A tryptophan on a loop stands out at this site on a bacterial protein-tyrosine-phosphatase, an enzyme that removes phosphate from tyrosine. The site also includes two adjacent tyrosines and several charged residues. The binder is a 93-residue minibinder. All the structures and binding outcomes described here come from computation, not from measurement.

Target sequence: MVKKILFVCLGNICRSPAAEGIFNHKIKERDLEKFFVVDSAGTGSWHVGNLPDKRMRATALSRGIELTSRSRQIEENDLYEFDQILVMDKDNLDAVKSLTKDQNNPVNSKIKLILSYSKNFQLDEVPDPYYGGQNGFDKVIDLLDDAMDGLIDSLTN

Starting binder: GLSDVTVDNFDVDDFDVDEDTAENAKNELRDRDDTPDDALDFIDGLDDDDSEDVVVAKFNDLLVALKNEPKVSSEIYRLLFDYVIYELKRRRR

Predicted complex (target, then binder):
Amino acid sequence: MVKKILFVCLGNICRSPAAEGIFNHKIKERDLEKFFVVDSAGTGSWHVGNLPDKRMRATALSRGIELTSRSRQIEENDLYEFDQILVMDKDNLDAVKSLTKDQNNPVNSKIKLILSYSKNFQLDEVPDPYYGGQNGFDKVIDLLDDAMDGLIDSLTN
Amino acid sequence: GLSDVTVDNFDVDDFDVDEDTAENAKNELRDRDDTPDDALDFIDGLDDDDSEDVVVAKFNDLLVALKNEPKVSSEIYRLLFDYVIYELKRRRR
């Protein structure tokens, strides 16, 4: 059975493309590519069509990960199409849950904060690196790398 | 967090904001029900003849005003930032 995983942030140019890239990198390393479909999306729309932020692309590349996605806005149908929807922060969580008219809709159980899978960090949310310097991008990748191991373990054990 | 950000600390060339992205950001700010009036006044009040320094000063004044607003969303700050970065970039050209 193929599991469909969607990573979501605000603009789909920094955090969620990095998450998508890290996930793809790790499933390739583990020879698990045939078991997963992964994508990313944003809650906002004004970056639609853009490559990931050049700073995030450079930081990911320094870790051996090439980010090639184009920004897209999350749609209500994504909640039905994907098996898990991993959001970066509580604002993303609220925005994605608001896509349905019924907050008791069962699909909302698919939506989780990605750092709930963290093994080694005690942060609830992935900070938006957009306004910061280089260390913000490195921190995002460190947080996501750690949480991604936990996520993949949960999906394969 | 985002409310503590100023444009004085940024190199505008670090950001990939193009004309289309900035126009989309501006249009969304005007379309949203939750955009503060101060933000709309800022957008409408930018003069093409304003220098980079004046644009920065006006934006910093806006950021101070927004700290007095209840719960301005991170999306509003992000939209404003992308608009301002583009306005600064085009003045350099």

Each trial makes mutations in the running best, initially this starting binder, and is compared with it.

Trial 1. What do Ser74→Lys and Glu75→Met, neighbours on binder helix 4, do?

Result: Predicted binding is improved, and both are kept. Ser74 hydrogen-bonds to target Asp91, whereas the positive lysine forms a salt bridge with it. Met75 keeps the glutamate's contact with target Leu10 and adds the tryptophan, Trp46, a greasy pair that probably suits an uncharged side chain. Either mutation could account for the gain.

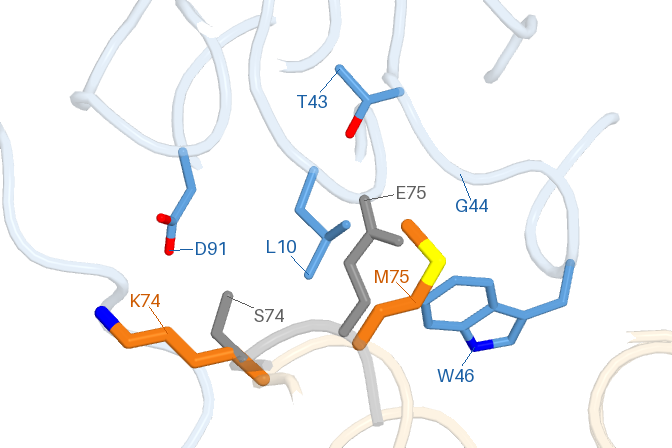
Ser74→Lys and Glu75→Met, with old side chains gray, new ones orange, and target residues including Leu10, Trp46 and Asp91 blue. Only one of the repeated predictions is pictured each time, with dashes for its possible hydrogen bonds; the text counts only contacts that most of the models share.

Trial 2. How does the binder fare with Glu28→Arg on helix 1 and Arg78→Lys on helix 4?

Result: It comes out far behind in the prediction. In the running best, Glu28 hydrogen-bonds to target Ser45, while Arg78 lies against target Leu10, Trp46, Tyr130 and Tyr131 and forms a salt bridge with Asp128. The variant cannot be placed reliably. Lysine keeps the charge but lacks arginine's broad, flat tip, which may matter, as may the charge reversal at 28.

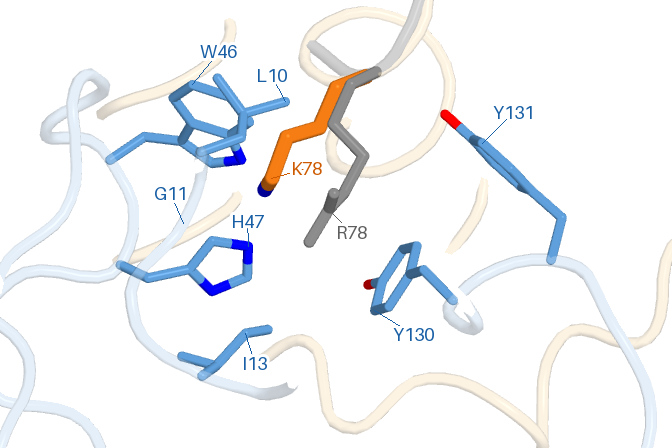
Arg78→Lys laid onto the earlier design's pose, near target Leu10, Trp46, Tyr130 and Tyr131.

Trial 3. What follows from Leu2→Met and Asp13→Pro in the binder's opening loop?

Result: Predicted binding is sharply reduced. Met2 still touches target Tyr131 and also reaches Asp128, but position 13 loses its backbone hydrogen bond to target Lys54. Binder Asp16 lets go of Lys54 too, and Phe81 leaves target Tyr130. Proline restricts the backbone and has no amide hydrogen, so it may reshape the loop.

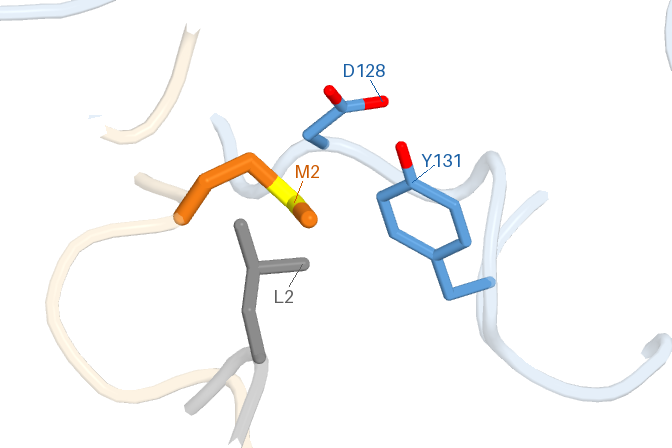
Leu2→Met beside target Asp128 and Tyr131, with the old binder laid onto the new pose.

Trial 4. What about Phe15→Tyr in that loop and Thr21→Ile on helix 1?

Result: The pair is predicted to be helpful and joins the running best. Tyr15 keeps the ring's contacts with target Arg55 and Tyr130 and, now bearing a hydroxyl, hydrogen-bonds to the backbone of Tyr130 and Tyr131. Ile21 rests against target His47 and Asn50, giving up threonine's Trp46 contact and hydrogen bond to Asn50. Elsewhere, binder Met75 gains target Gly44 and Phe10 loses Tyr131. The new hydrogen bonds are a plausible cause, though neither mutation is tested alone.

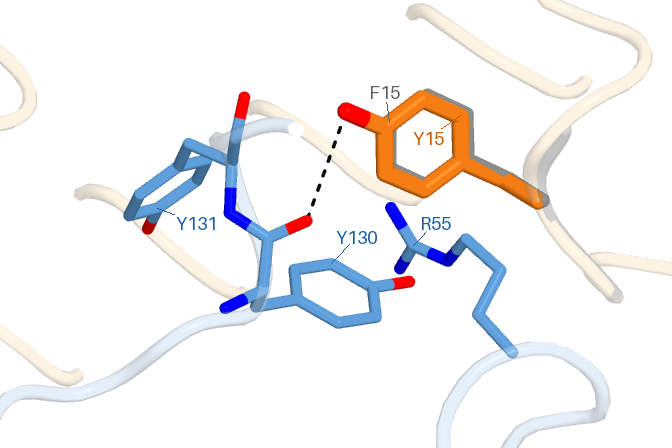
Phe15→Tyr with target Arg55, Tyr130 and Tyr131.

Trial 5. What happens when Glu28→Arg accompanies Met75→Gly, Arg78→Lys and Phe81→Trp on helix 4?

Result: Predicted binding is greatly reduced, with no dependable model of the complex. Glycine removes the side chain that covers target Leu10, Gly44 and Trp46, and tryptophan adds bulk where Phe81 meets the target's two tyrosines. The mutations of trial 2 are also present and could be enough to explain the loss.

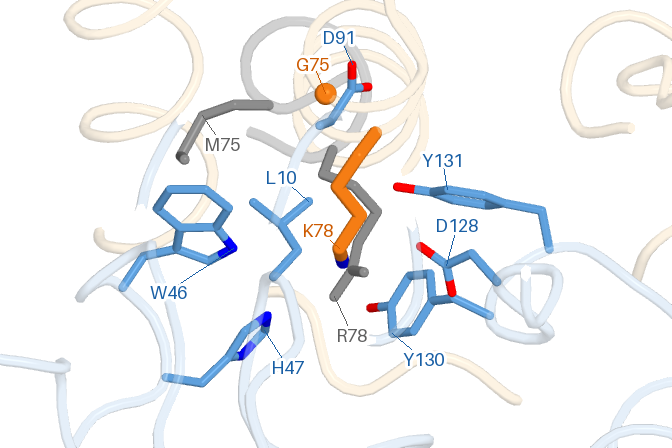
Arg78→Lys and Met75→Gly near target Leu10, Trp46 and Asp128.

Trial 6. How do Ile21→Leu and Phe81→Asp compare with the running best?

Result: They come out far behind in the prediction, and the binder's position is uncertain. A small, charged aspartate is probably a poor substitute for the ring lying against target Tyr130 and Tyr131. Leucine also changes the side chain's branching beside target His47 and Asn50.

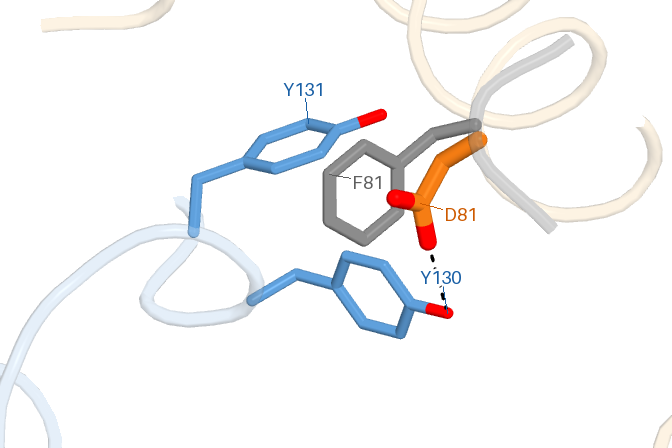
Phe81→Asp with target Tyr130 and Tyr131.

Trial 7. What is the effect of loop mutations Leu2→Ala and Asp14→Gln with helix mutations Ile21→Trp and Asp82→Glu?

Result: The set is predicted to be very harmful. Ala2 no longer reaches target Tyr131, and Trp21 keeps target His47 but loses Asn50. Asp82 hydrogen-bonds to target Trp46, His47 and Tyr130, while the longer glutamate misses the bond to Tyr130. Gln14 preserves a backbone hydrogen bond to target Arg55. Binder Tyr15, Ala25 and Glu28 also lose contacts, suggesting that the larger side chains disturb the fit.

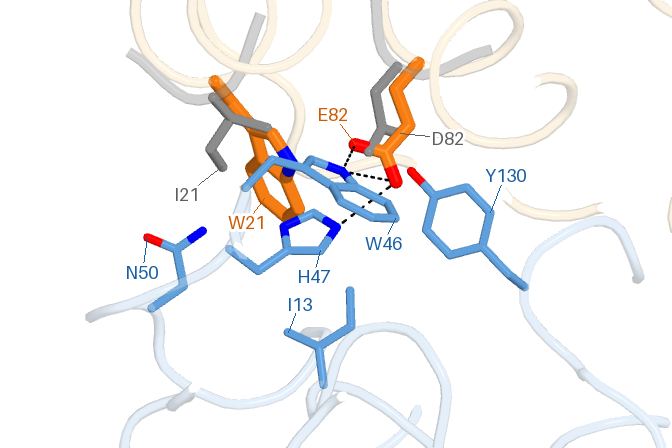
Asp82→Glu and Ile21→Trp near target Trp46, His47, Asn50 and Tyr130.

Trial 8. Where do Tyr15→Met and Arg78→Phe leave the design?

Result: It falls far behind in the prediction. Met15 still touches target Arg55 and Tyr130 but lacks tyrosine's hydrogen bonds to the target backbone. Phe78 nestles among target Leu10, Trp46 and Tyr130, yet cannot form the salt bridge with Asp128. Packing apparently does not replace these polar links, even with a new salt bridge from binder Asp16 to target Arg57.

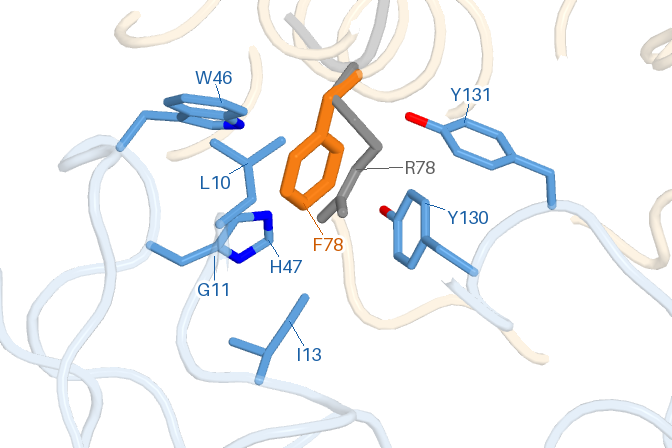
Arg78→Phe among target Leu10, Gly11, Trp46, His47 and Tyr130.

Trial 9. What comes of Ile21→Phe on helix 1 and Leu79→Phe on helix 4?

Result: Predicted binding is much reduced, and no trustworthy arrangement emerges. In the running best, Ile21 meets target His47 and Asn50, and Leu79 meets Trp46. Rigid rings may be too bulky for this target loop.

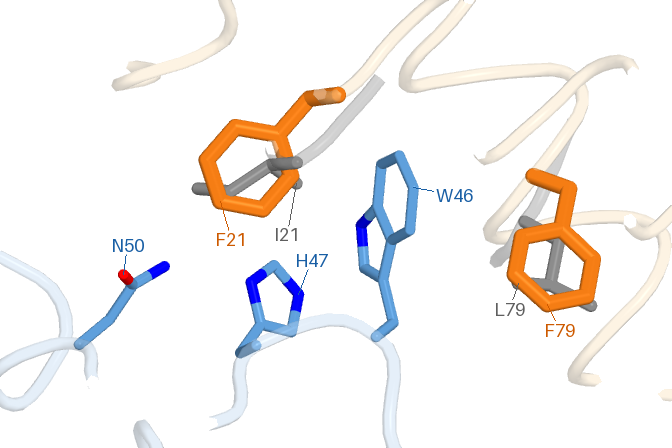
Ile21→Phe and Leu79→Phe with target Trp46, His47 and Asn50.

Trial 10. How do Phe10→Ile, Ile21→Val, Glu52→Val and Leu79→Met perform together?

Result: They come out ahead in the prediction, and all are carried forward. Flexible Met79 maintains the contact with target Trp46, while the smaller Val21 only grazes Trp46, His47 and Asn50. Binder positions 10, in the loop, and 52, on helix 3, have no stable target contact before or after. Binder Leu2 leaves target Tyr131, and the hydrogen bonds from Tyr15 to target Tyr130 and from Glu28 to target Ser45 disappear. The contacts do not explain this gain.

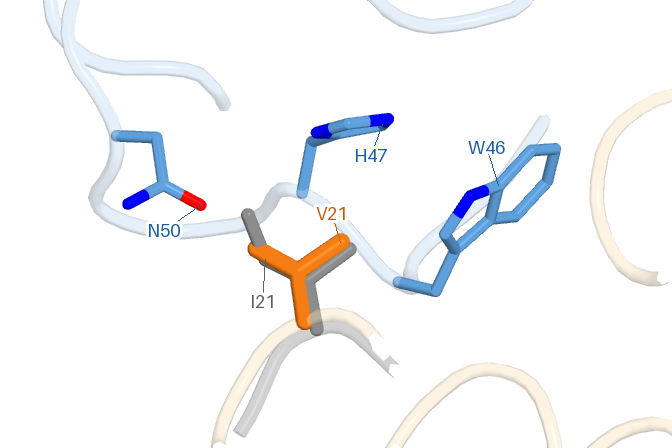
Ile21→Val with target Trp46, His47 and Asn50.

Trial 11. What do Gly45→Ser on binder helix 2 and Tyr77→Glu on helix 4 do?

Result: Predicted binding is essentially unchanged, so the running best stays. Position 45 makes no steady contact and position 77 only brushes target Tyr131 in either form, which may explain the tolerance. Binder Tyr15 loses its hydrogen bond to the Tyr131 backbone at no evident cost.

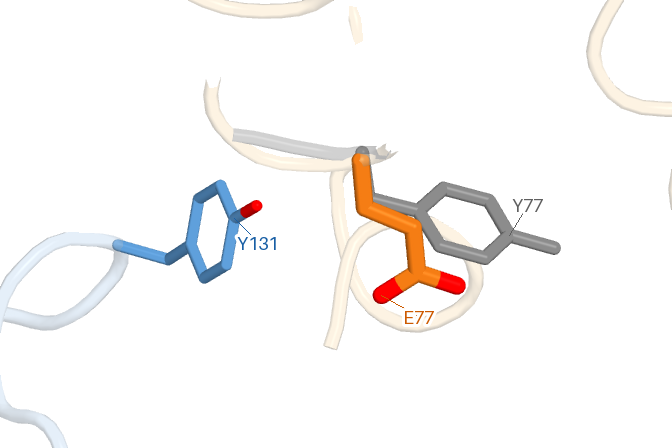
Tyr77→Glu beside target Tyr131.

Trial 12. What if Ala25→Met on helix 1 is paired with Asp82→Phe?

Result: The combination is predicted to be strongly harmful, and the complex cannot be modelled with confidence. Phenylalanine cannot supply aspartate's hydrogen bonds to target Trp46, His47 and Tyr130. Ala25 already touches Trp46, so methionine may also crowd that ring.

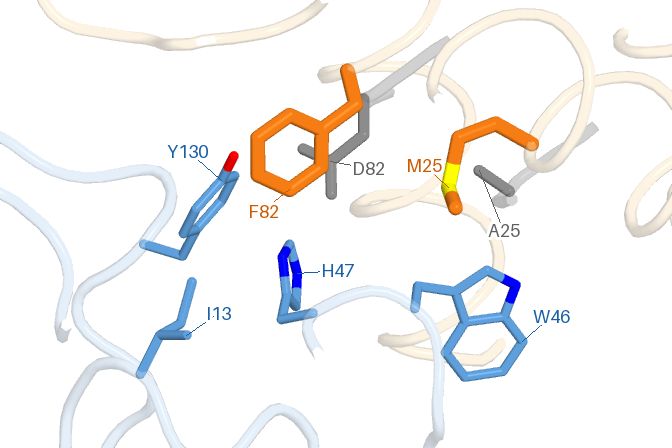
Asp82→Phe and Ala25→Met near target Trp46, His47 and Tyr130.

Trial 13. How does the design respond to Arg78→His and Phe81→Tyr?

Result: Predicted binding is reduced. His78 keeps arginine's packing partners but, being shorter and mostly neutral, lacks the salt bridge to target Asp128. Tyr81 touches target Tyr131 but no longer Tyr130. Binder Tyr15 also loses its bond to the Tyr131 backbone, and Lys74 its packing against target Asp91. Any of these losses may contribute.

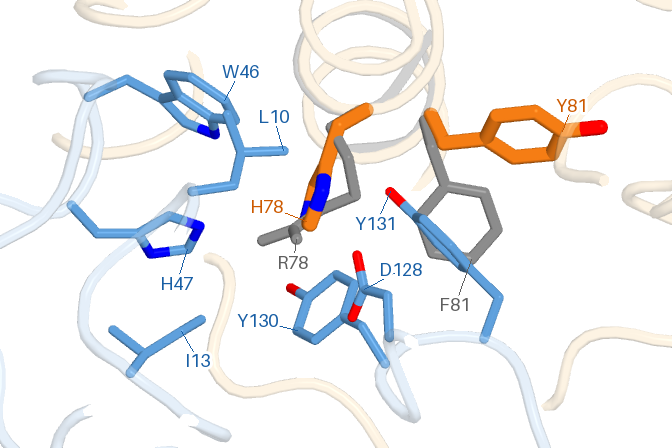
Arg78→His and Phe81→Tyr near target Trp46, Asp128, Tyr130 and Tyr131.

Trial 14. What about Val5→Ala and Asp14→Leu in the loop, plus Arg78→Val and Asp82→Lys?

Result: This variant lands far behind in the prediction, without a reliable placement. Valine cannot pair with target Asp128, and lysine reverses the charge facing target Trp46, His47 and Tyr130. Both are plausible causes, although the loop mutations also alter residues that contact target Tyr131 and Arg55.

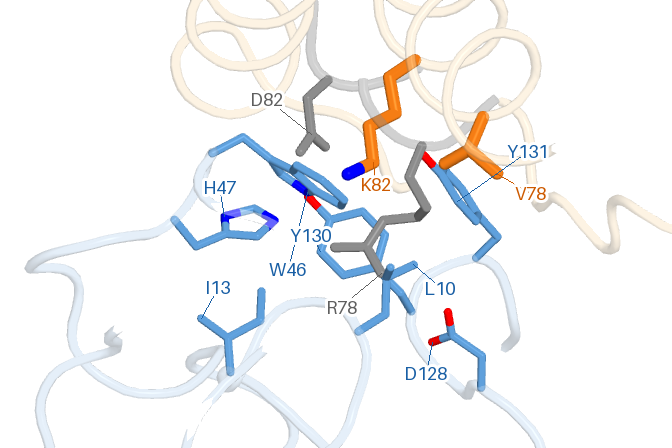
Arg78→Val and Asp82→Lys near target Trp46, His47, Asp128 and Tyr130.

Trial 15. What results from Tyr15→Gln, Met75→Ile, Arg78→Leu and Asp82→Ser?

Result: Predicted binding is severely reduced, and how the variant would sit is unclear. The mutations remove the ring beside target Arg55, the charge facing Asp128 and the carboxylate facing Trp46 and His47, and put a branched side chain beside Leu10. Their shares of the loss cannot be separated.

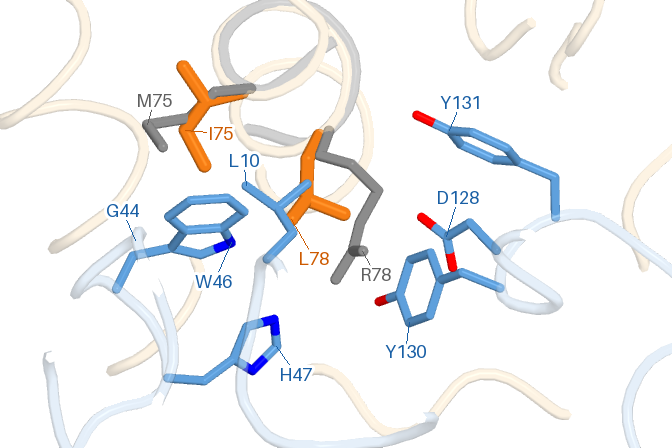
Arg78→Leu and Met75→Ile laid onto the earlier design's pose, near target Leu10, Gly44, Trp46 and Asp128.

Trial 16. How do Asp14→Ser in the loop and Asn24→Ser on helix 1 fare?

Result: They are predicted to be harmless but bring no clear gain, and are not kept. Ser24 touches target Trp46 as asparagine does. Ser14 loses the backbone hydrogen bond to target Arg55 and only skims Lys54 and Arg55, which suggests that this bond is dispensable.

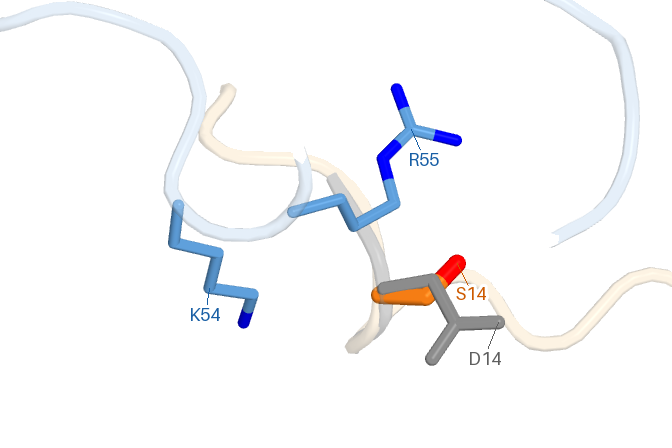
Asp14→Ser beside target Lys54 and Arg55.

Trial 17. What happens with Arg78→Phe and Met79→Ile?

Result: The pair comes out far behind in the prediction. Both positions keep their packing partners, but Phe78 loses the salt bridge to target Asp128 and the backbone hydrogen bond to Tyr131. Binder Val5 and Tyr15 also lose their links to Tyr131, although Glu28 regains target Ser45. As in trial 8, a ring seems unable to stand in for arginine.

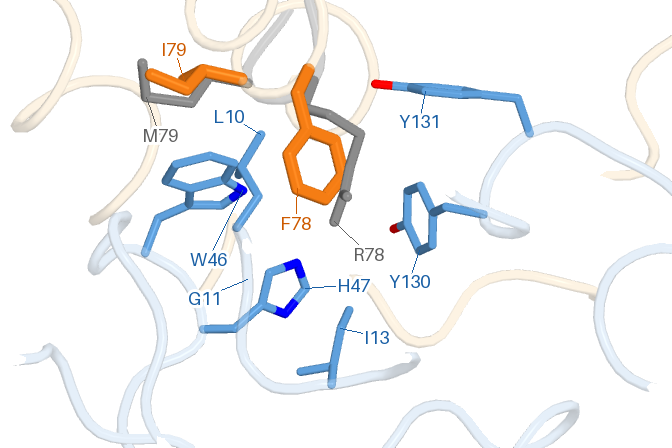
Arg78→Phe and Met79→Ile near target Leu10, Trp46, Tyr130 and Tyr131.

The overall best is the design from trial 10, which comes out far ahead of the start in the prediction and has a confidently modelled interface. Relative to the start, it carries Phe10→Ile, Phe15→Tyr, Thr21→Val, Glu52→Val, Ser74→Lys, Glu75→Met and Leu79→Met.

Final binder: GLSDVTVDNIDVDDYDVDEDVAENAKNELRDRDDTPDDALDFIDGLDDDDSVDVVVAKFNDLLVALKNEPKVSKMIYRMLFDYVIYELKRRRR

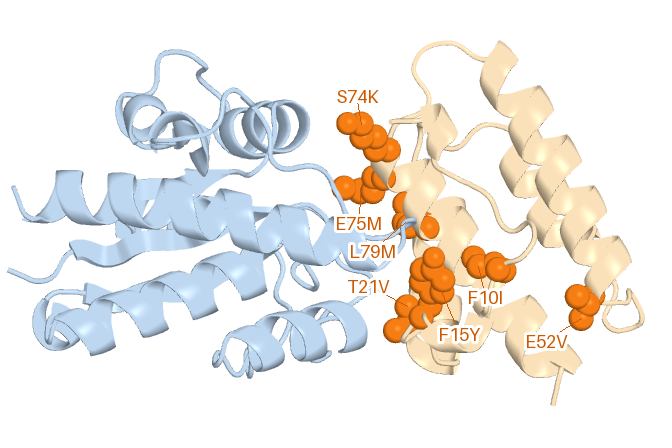
The whole final complex, with the target pale blue, the binder pale orange and side chains that differ from the start as orange spheres.

The predictions favor an interface carried by binder helix 4, though mutations always come in groups, so each preference is an inference. At its centre, Arg78 lies among the target's aromatic rings and pairs with Asp128, while the short carboxylate of Asp82 bonds to target Trp46, His47 and Tyr130. Around them, the favored binder has a positive residue at 74 facing target Asp91, flexible nonpolar side chains at 75 and 79 against Trp46, and phenylalanine at 81 against the two tyrosines.

Outside that helix, the predictions favor tyrosine at 15, a compact side chain branched near the backbone at 21, and a small one at 25. Binder positions 14, 24, 45 and 77 appear to tolerate some change. The changes to avoid are replacing Arg78 or Asp82, even with the same charge, putting large rings at 21 or 79, placing an acid at 81, and introducing proline at 13.